# Side-chain requirements of a nanobody directed at Yarrowia profilin

The starting design is a 125-residue nanobody that sits against a short helix, a loop and a strand of profilin from an unclassified Yarrowia.

Target sequence: MSEIAKALDAMLQDSGELSGAIAMRPDYLCIGARGCAVPKDASHFAEAEKLFDADGCVSIDFKDYLVTLQKGQGVIIGVYRPK

Starting design: QVQLVESGGGSVQAGGSLRLSCAASGTTVSRLIVGWFRQAPGKEREGVAALLISEGIAYYADSVKGRFTVSLDNAKNTVYLQMNSLKPEDTALYYCAAGDYDPGTPNVFRDFDYWGQGTQVTVSA

This is the structural model for those sequences.
Amino acid sequence: MSEIAKALDAMLQDSGELSGAIAMRPDYLCIGARGCAVPKDASHFAEAEKLFDADGCVSIDFKDYLVTLQKGQGVIIGVYRPK
Amino acid sequence: QVQLVESGGGSVQAGGSLRLSCAASGTTVSRLIVGWFRQAPGKEREGVAALLISEGIAYYADSVKGRFTVSLDNAKNTVYLQMNSLKPEDTALYYCAAGDYDPGTPNVFRDFDYWGQGTQVTVSA
Repeated sequence: MSEIAKALDAMLQDSGELSGAIAMRPDYLCIGARGCAVPKDASHFAEAEKLFDADGCVSIDFKDYLVTLQKGQGVIIGVYRPK
Repeated sequence: QVQLVESGGGSVQAGGSLRLSCAASGTTVSRLIVGWFRQAPGKEREGVAALLISEGIAYYADSVKGRFTVSLDNAKNTVYLQMNSLKPEDTALYYCAAGDYDPGTPNVFRDFDYWGQGTQVTVSA
């Protein structure tokens, strides 16, 4: 089991508000998905690249979820919250 | 060839609302991602919001989340930016921009190749 998979599992376990989580490389290749997140979602999140703020954050109105992406050290993490 | 015309800018007091329009011609907006960008004097241009038309997915910079909403009027081939709870910090020249959307190239974000001339938004205290 990858360290990414363990981290995503921990995030969902630690928060009752999250419905899913996704981890992506900086080129938006999905490297892990949990809960309601599916790897295919990453292709739609690549379109957010020009909207990240200085803190590396963007919000996406995505299907039945509000998804927040956060850029980190060599990874992009998305968390899904019910609308 | 795609042309974008912004309208709806103006002056408003803090707490007020404005709606910007981006009318597109030369293609239908259904094949586009349409974005709103802004630039205040002395600052870099920044992305504000975008709408991936074919998928109905909207994207927001954190600073405008919950206050601004993008929407489409397909019959008028026009994308709107509804700006509520405006702050003096929202004062800027606002640009509509568009890029072609090609689902055949997944995991590749697209540049915005088409740009309007901009419309001024001024929010006074």

Residues are numbered sequentially along each chain, without an antibody scheme. The binder's A58 and Y60 pair backbones with target D61 and S59, while the neighbouring CDR2 side chains I57 and Y59 lie between that strand and the helix. In CDR3, R110 and D111 form salt bridges with target E47 and K50, respectively. All structures and binding effects here are computed rather than measured, and may be mistaken. Each round applies one or more swaps to the parent, the best design so far.

## Round 1: R110→V

In CDR3, R110 pairs its charge with target E47. Introducing R110→V is predicted to lower affinity sharply, and the variant has no reliable pose. A short, neutral valine cannot form the salt bridge, which probably anchors this loop.

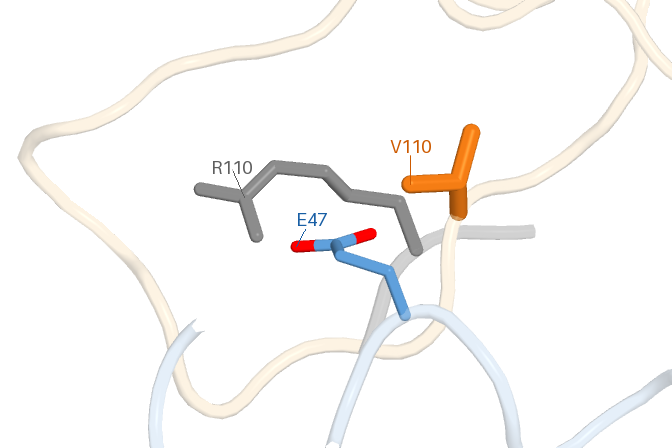
R110→V beside target E47, with the old side chain gray, the new one orange and the target blue. In every panel, a dashed line is a polar contact in that particular model; the description keeps to bonds found in a majority of the models.

## Round 2: Y59→W + N107→D + F109→L

The binder's Y59 hydrogen-bonds to the backbone of target H44 and rests against E47, A48, L51 and I60. In CDR3, N107 grazes target D27, Y28, L29 and A46, and F109 contacts target E49. The sequence containing these swaps is modelled to bind far more loosely, with no dependable placement. Tryptophan loses the hydroxyl, aspartate adds charge near acidic residues, and leucine removes a ring; any of these could be responsible.

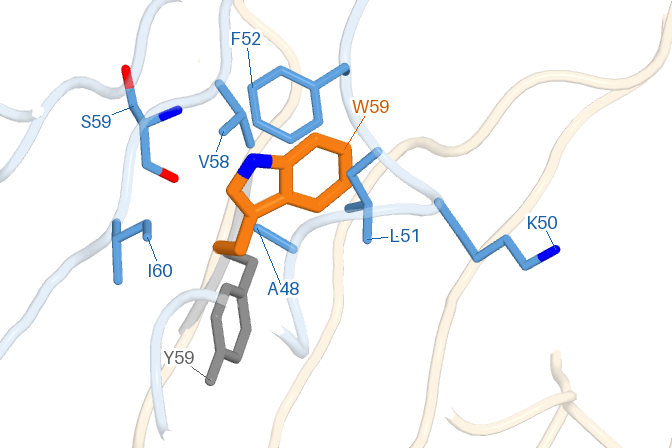
Y59→W, overlaid on the parent's pose, among target A48, K50, L51, F52, V58, S59 and I60.

## Round 3: A58→N

In CDR2, A58 shares a backbone hydrogen bond with target D61. Given A58→N, the variant is expected to fall far short of the parent. The bond persists, so the contacts do not explain the loss.

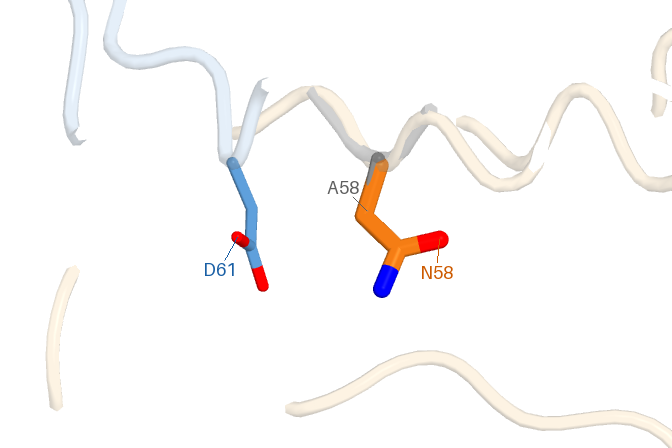
A58→N beside target D61.

## Round 4: G99→R + D100→E + F112→Y

In CDR3, G99 and D100 make no lasting contact, while F112 leans on target K50. For this variant, predicted affinity rises, and it becomes the parent.

The new R99 forms a salt bridge with target E47, whereas E100 and Y112 have no steady partner. The pose shifts, and target K63 gains a salt bridge from binder E55, a backbone hydrogen bond from G56 and packing from I57. Binder I33, F37 and A50 lose their packing against target E47, K50 and L51. The new charge pair at E47 is a plausible contributor, but no swap is isolated.

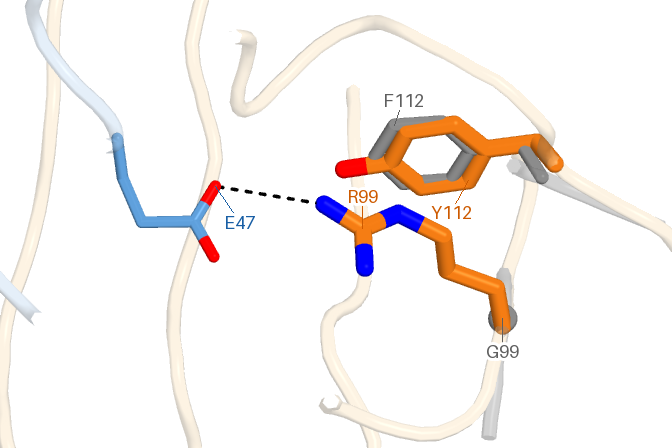
G99→R + F112→Y with target E47, the old binder overlaid on the new pose.

## Round 5: R99→A + Y101→K + P106→T

Within CDR3, R99 pairs with target E47, Y101 hydrogen-bonds to target H44 and lies against H44 and E47, and P106 skims the end of the target helix. The binder bearing these swaps is predicted to engage much less tightly than the parent. No clear pose emerges, perhaps because a salt bridge and an aromatic contact disappear together.

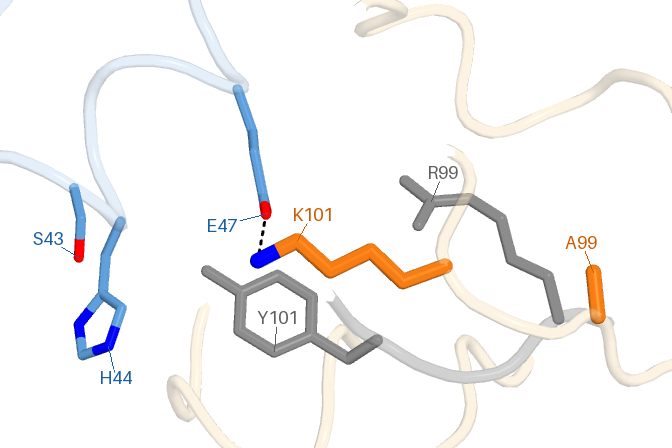
R99→A + Y101→K with target S43, H44 and E47.

## Round 6: A58→K

The parent's A58 still pairs backbones with target D61. Introducing A58→K greatly lowers computed affinity and leaves the pose uncertain. Lysine might seem a natural partner for aspartate, but together with the asparagine result, this suggests that the position tolerates larger side chains poorly.

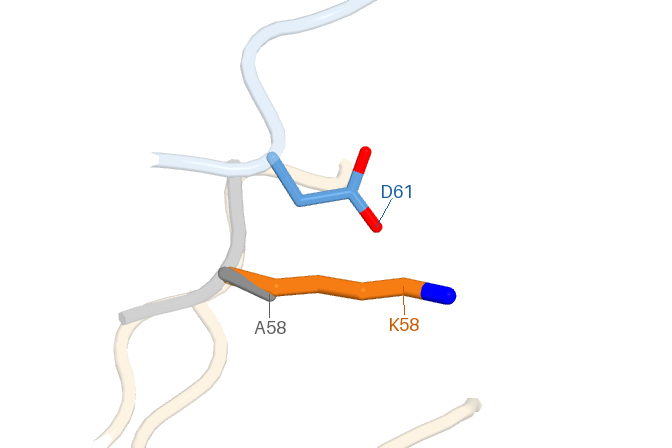
A58→K, overlaid on the parent's pose, beside target D61.

## Round 7: I57→S

In CDR2, I57 nestles against target H44, F62 and K63. The sequence containing I57→S is predicted to bind far more loosely and cannot be placed with confidence. Serine is probably too small and polar to cover this surface between helix and strand.

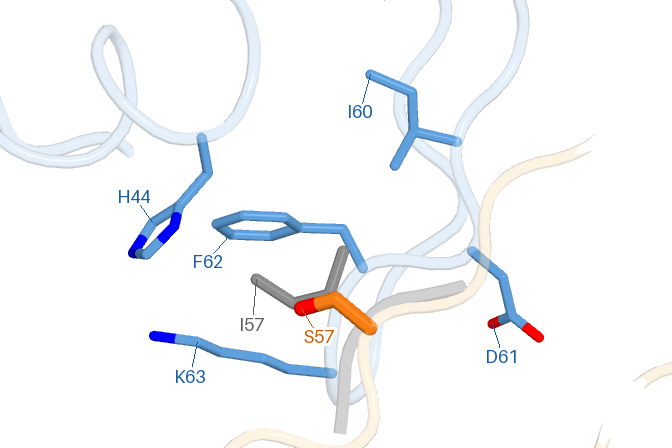
I57→S, overlaid on the parent's pose, with target H44, I60, D61, F62 and K63.

## Round 8: L52→F

The binder's L52, in CDR2, only brushes target H44. Given L52→F, the variant is expected to surpass the parent, and the swap is carried forward. The new ring packs against H44 and binder P106 settles onto target A46, although binder Y101 loses its hydrogen bond to H44. A broad aromatic face may suit the histidine ring, or the gain may come from the adjustments around it.

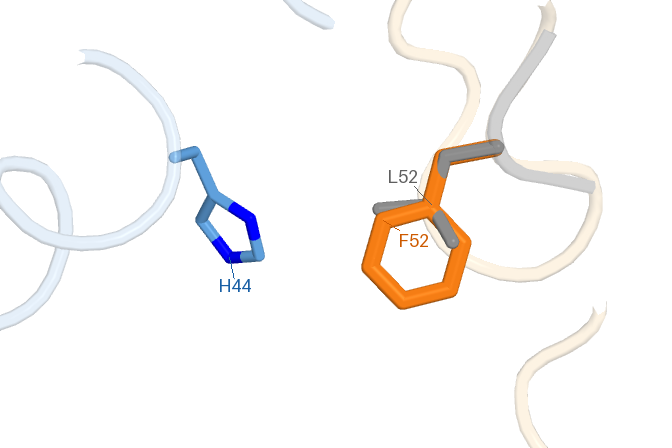
L52→F beside target H44.

## Round 9: P103→L

In CDR3, P103 makes only glancing contact with target S43. For the P103→L variant, predicted affinity falls steeply, with no trustworthy pose. So slight a contact hardly explains this; proline's rigid ring may instead maintain the shape of the loop.

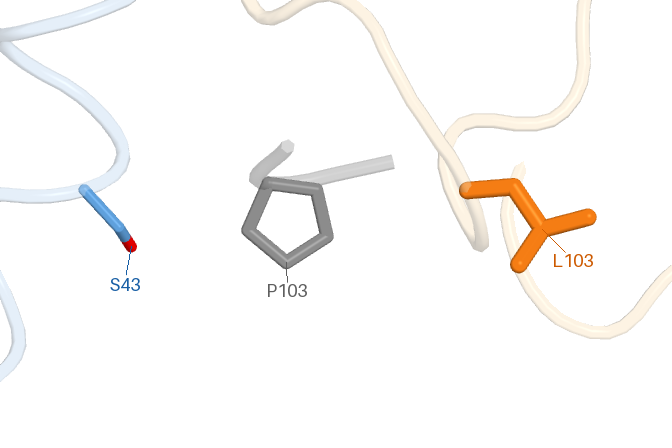
P103→L, overlaid on the parent's pose, near target S43.

## Round 10: P106→N

Further along CDR3, P106 rests on target A46. The binder bearing P106→N is modelled to engage more tightly and becomes the parent. Asparagine touches the same alanine, so contacts alone do not account for the gain. Removing proline's constraint may let the backbone fit the helix more comfortably.

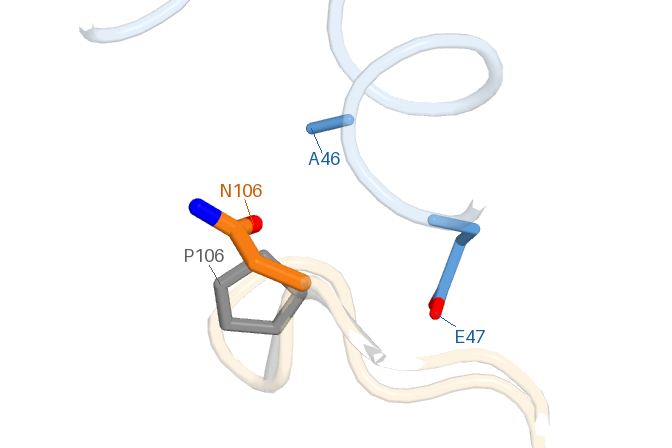
P106→N with target A46 and E47.

## Round 11: F52→L + I57→M + A58→S

In CDR2, F52 contacts target H44, I57 contacts target H44, F62 and K63, and A58 both bonds to and packs against target D61. Introducing these swaps lowers predicted affinity. Leucine merely grazes target E47, methionine exchanges target K63 for F45, and serine keeps only the backbone bond. Several small packing losses may add up, although their shares cannot be separated.

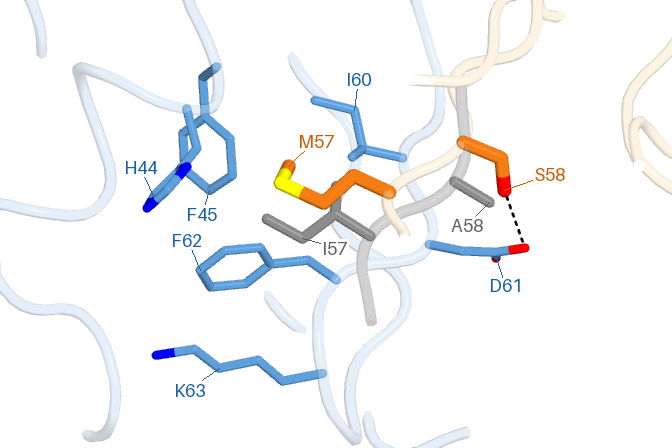
I57→M + A58→S with target H44, F45, I60, D61, F62 and K63.

## Round 12: F52→Q + A58→Y + Y101→V

Binder F52 and A58 meet target H44 and D61, while Y101 now hydrogen-bonds to target S43 and covers H44 and E47. The sequence containing these swaps is predicted to bind much more loosely. The pose moves, none of the new residues holds a contact, and binder V108 loses its packing on target E47. Bulk at position 58 and removal of the ring at 101 are both possible causes.

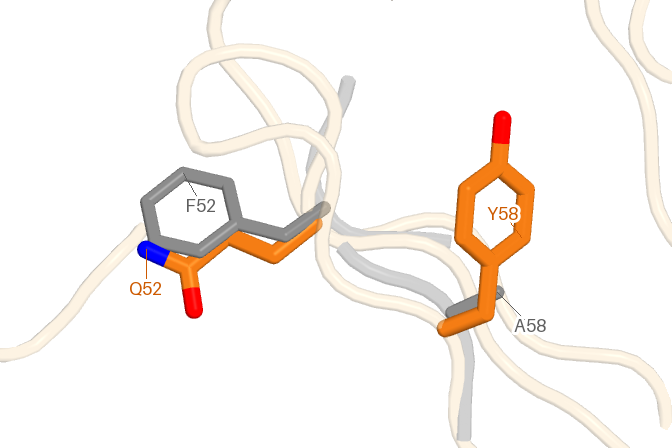
F52→Q + A58→Y, the old binder overlaid on the new pose, with no target residue near enough to draw.

## Round 13: N106→M

The parent's N106 lies against target A46. Given N106→M, the variant is expected roughly to equal the parent, which is retained. Methionine reaches target Y28 and E49 instead, and binder T105 gains contact with target E47. That such different side chains fare alike fits the idea that leaving proline matters more than the replacement.

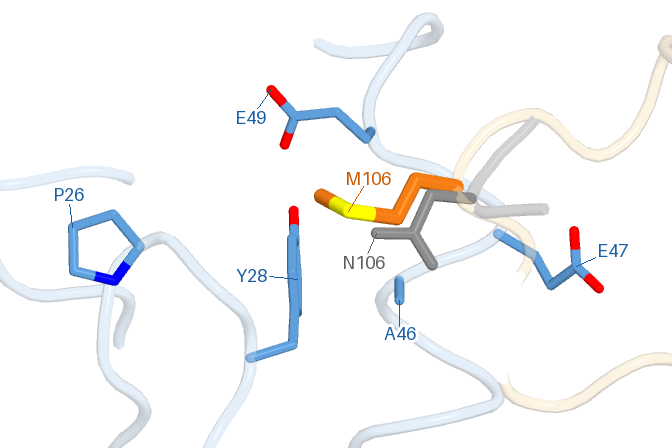
N106→M with target P26, Y28, A46, E47 and E49.

## Round 14: A58→R

Binder A58 sits against target D61, their backbones hydrogen-bonded. For the A58→R variant, computed affinity falls far below the parent's, and no pose is secure. As with lysine, complementary charge apparently cannot compensate for a long side chain where the strands pair.

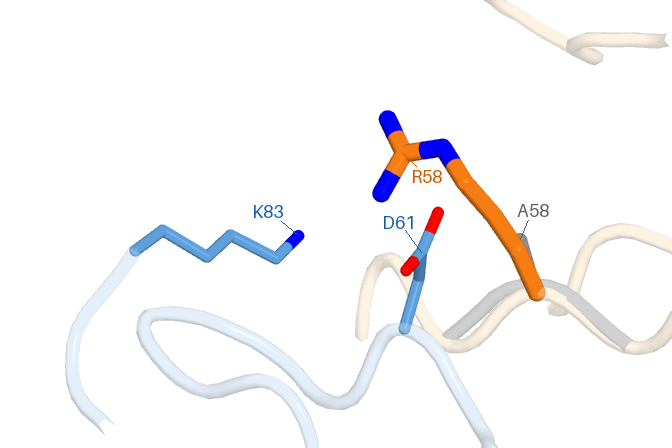
A58→R, overlaid on the parent's pose, with target D61 and K83.

## Round 15: F52→Q

The ring of binder F52 rests on target H44. The binder bearing F52→Q is predicted to engage about as tightly as the parent, which stays in place. Glutamine makes no stable contact, but binder E55 packs against target K63, binder K65 forms a salt bridge with target D53, and binder Y101 regains its hydrogen bond to target H44. These gains may offset the missing ring. This swap alone is therefore unlikely to explain round 12.

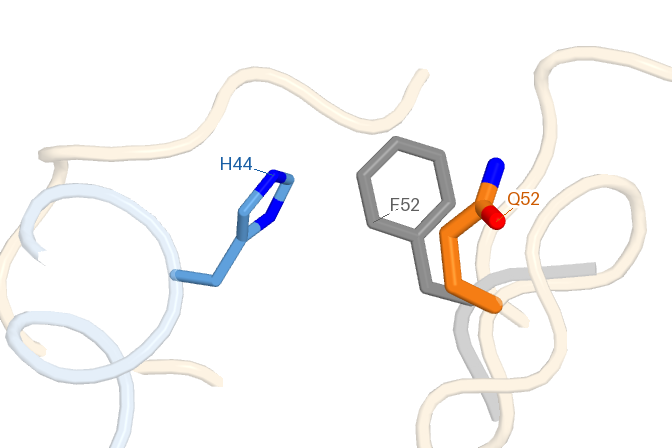
F52→Q near target H44.

## Round 16: Y101→W

In CDR3, Y101 hydrogen-bonds to target S43 and lies over H44 and E47. Introducing Y101→W leaves predicted affinity about level, and tyrosine is kept. Tryptophan packs against all three residues without the hydrogen bond, suggesting that aromatic coverage of the helix is the main requirement.

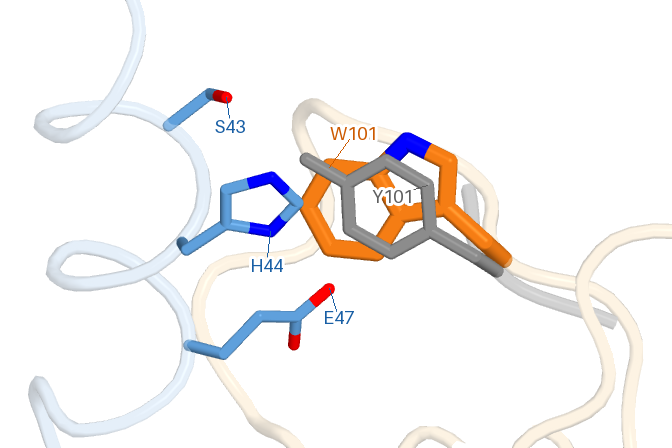
Y101→W with target S43, H44 and E47.

## Round 17: Y101→E

The same tyrosine, spanning target S43, H44 and E47, is now exchanged for glutamate. The sequence containing Y101→E is modelled to bind far more loosely. Glutamate holds no contact, probably because it lacks the ring and brings negative charge toward target E47.

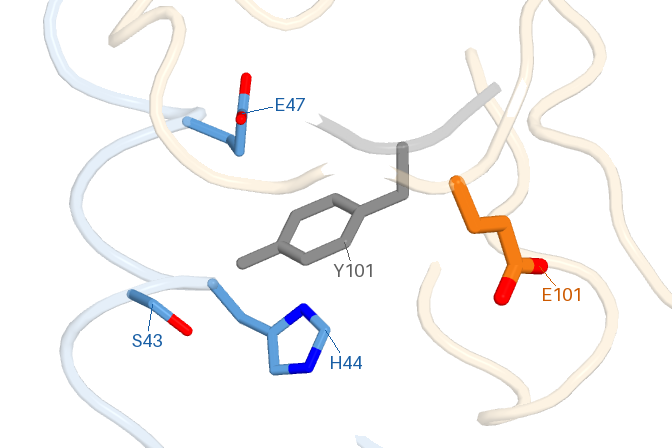
Y101→E with target S43, H44 and E47.

## Round 18: V108→Y

In CDR3, V108 packs against target E47 and hydrogen-bonds to it through the backbone. Given V108→Y, the variant is expected approximately to match the parent, and valine remains. Tyrosine loses the hydrogen bonds but covers target A46 as well as E47, so broader packing may compensate.

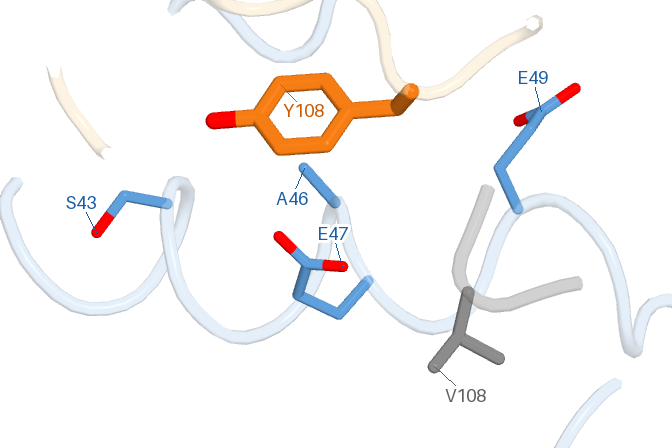
V108→Y with target S43, A46, E47 and E49, the old binder overlaid on the new pose.

## The resulting design

The best design is the parent from round 10, carrying L52→F + G99→R + D100→E + P106→N + F112→Y. It is predicted to bind far better than the starting design, with a confidently modelled interface.

Final design: QVQLVESGGGSVQAGGSLRLSCAASGTTVSRLIVGWFRQAPGKEREGVAALFISEGIAYYADSVKGRFTVSLDNAKNTVYLQMNSLKPEDTALYYCAAREYDPGTNNVFRDYDYWGQGTQVTVSA

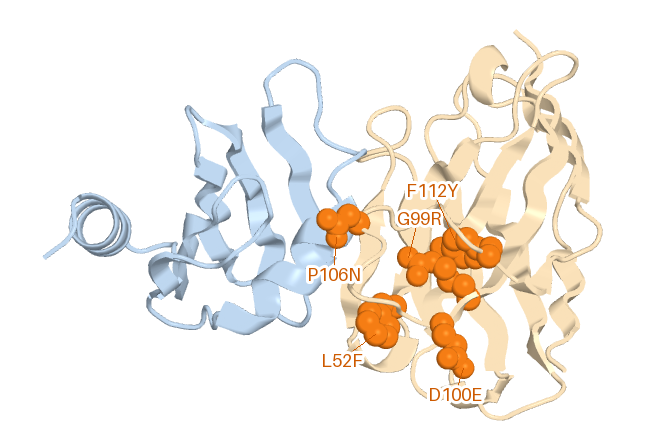
The final complex, with the target pale blue, the binder pale orange and side chains that differ from the start as orange spheres.

## What the target wants from a binder

Along the target strand, the predictions favor a closely paired CDR2. Binder G56 and A58 hydrogen-bond to the backbones of target K63 and D61, and binder E55 supplies a negative charge for K63. Position 58 is best left as alanine, and position 57 suits a substantial hydrophobic residue such as isoleucine. Binder Y59 spans helix and strand, although its contribution is never tested alone.

At the helix, the predictions favor positive charge near target E47, supplied by binder R99 in the final design, with further hydrogen bonds from the backbones of binder N107 and V108. Binder position 101 calls for an aromatic ring over target H44 and E47. Other binder positions allow more freedom: phenylalanine or glutamine at 52, asparagine or methionine at 106, and valine or tyrosine at 108.

The predictions disfavor enlarging binder position 58, even to complement a nearby charge, placing a small polar residue at 57 or an acidic one at 101, replacing P103 with leucine, and depriving target E47 of its arginine partner.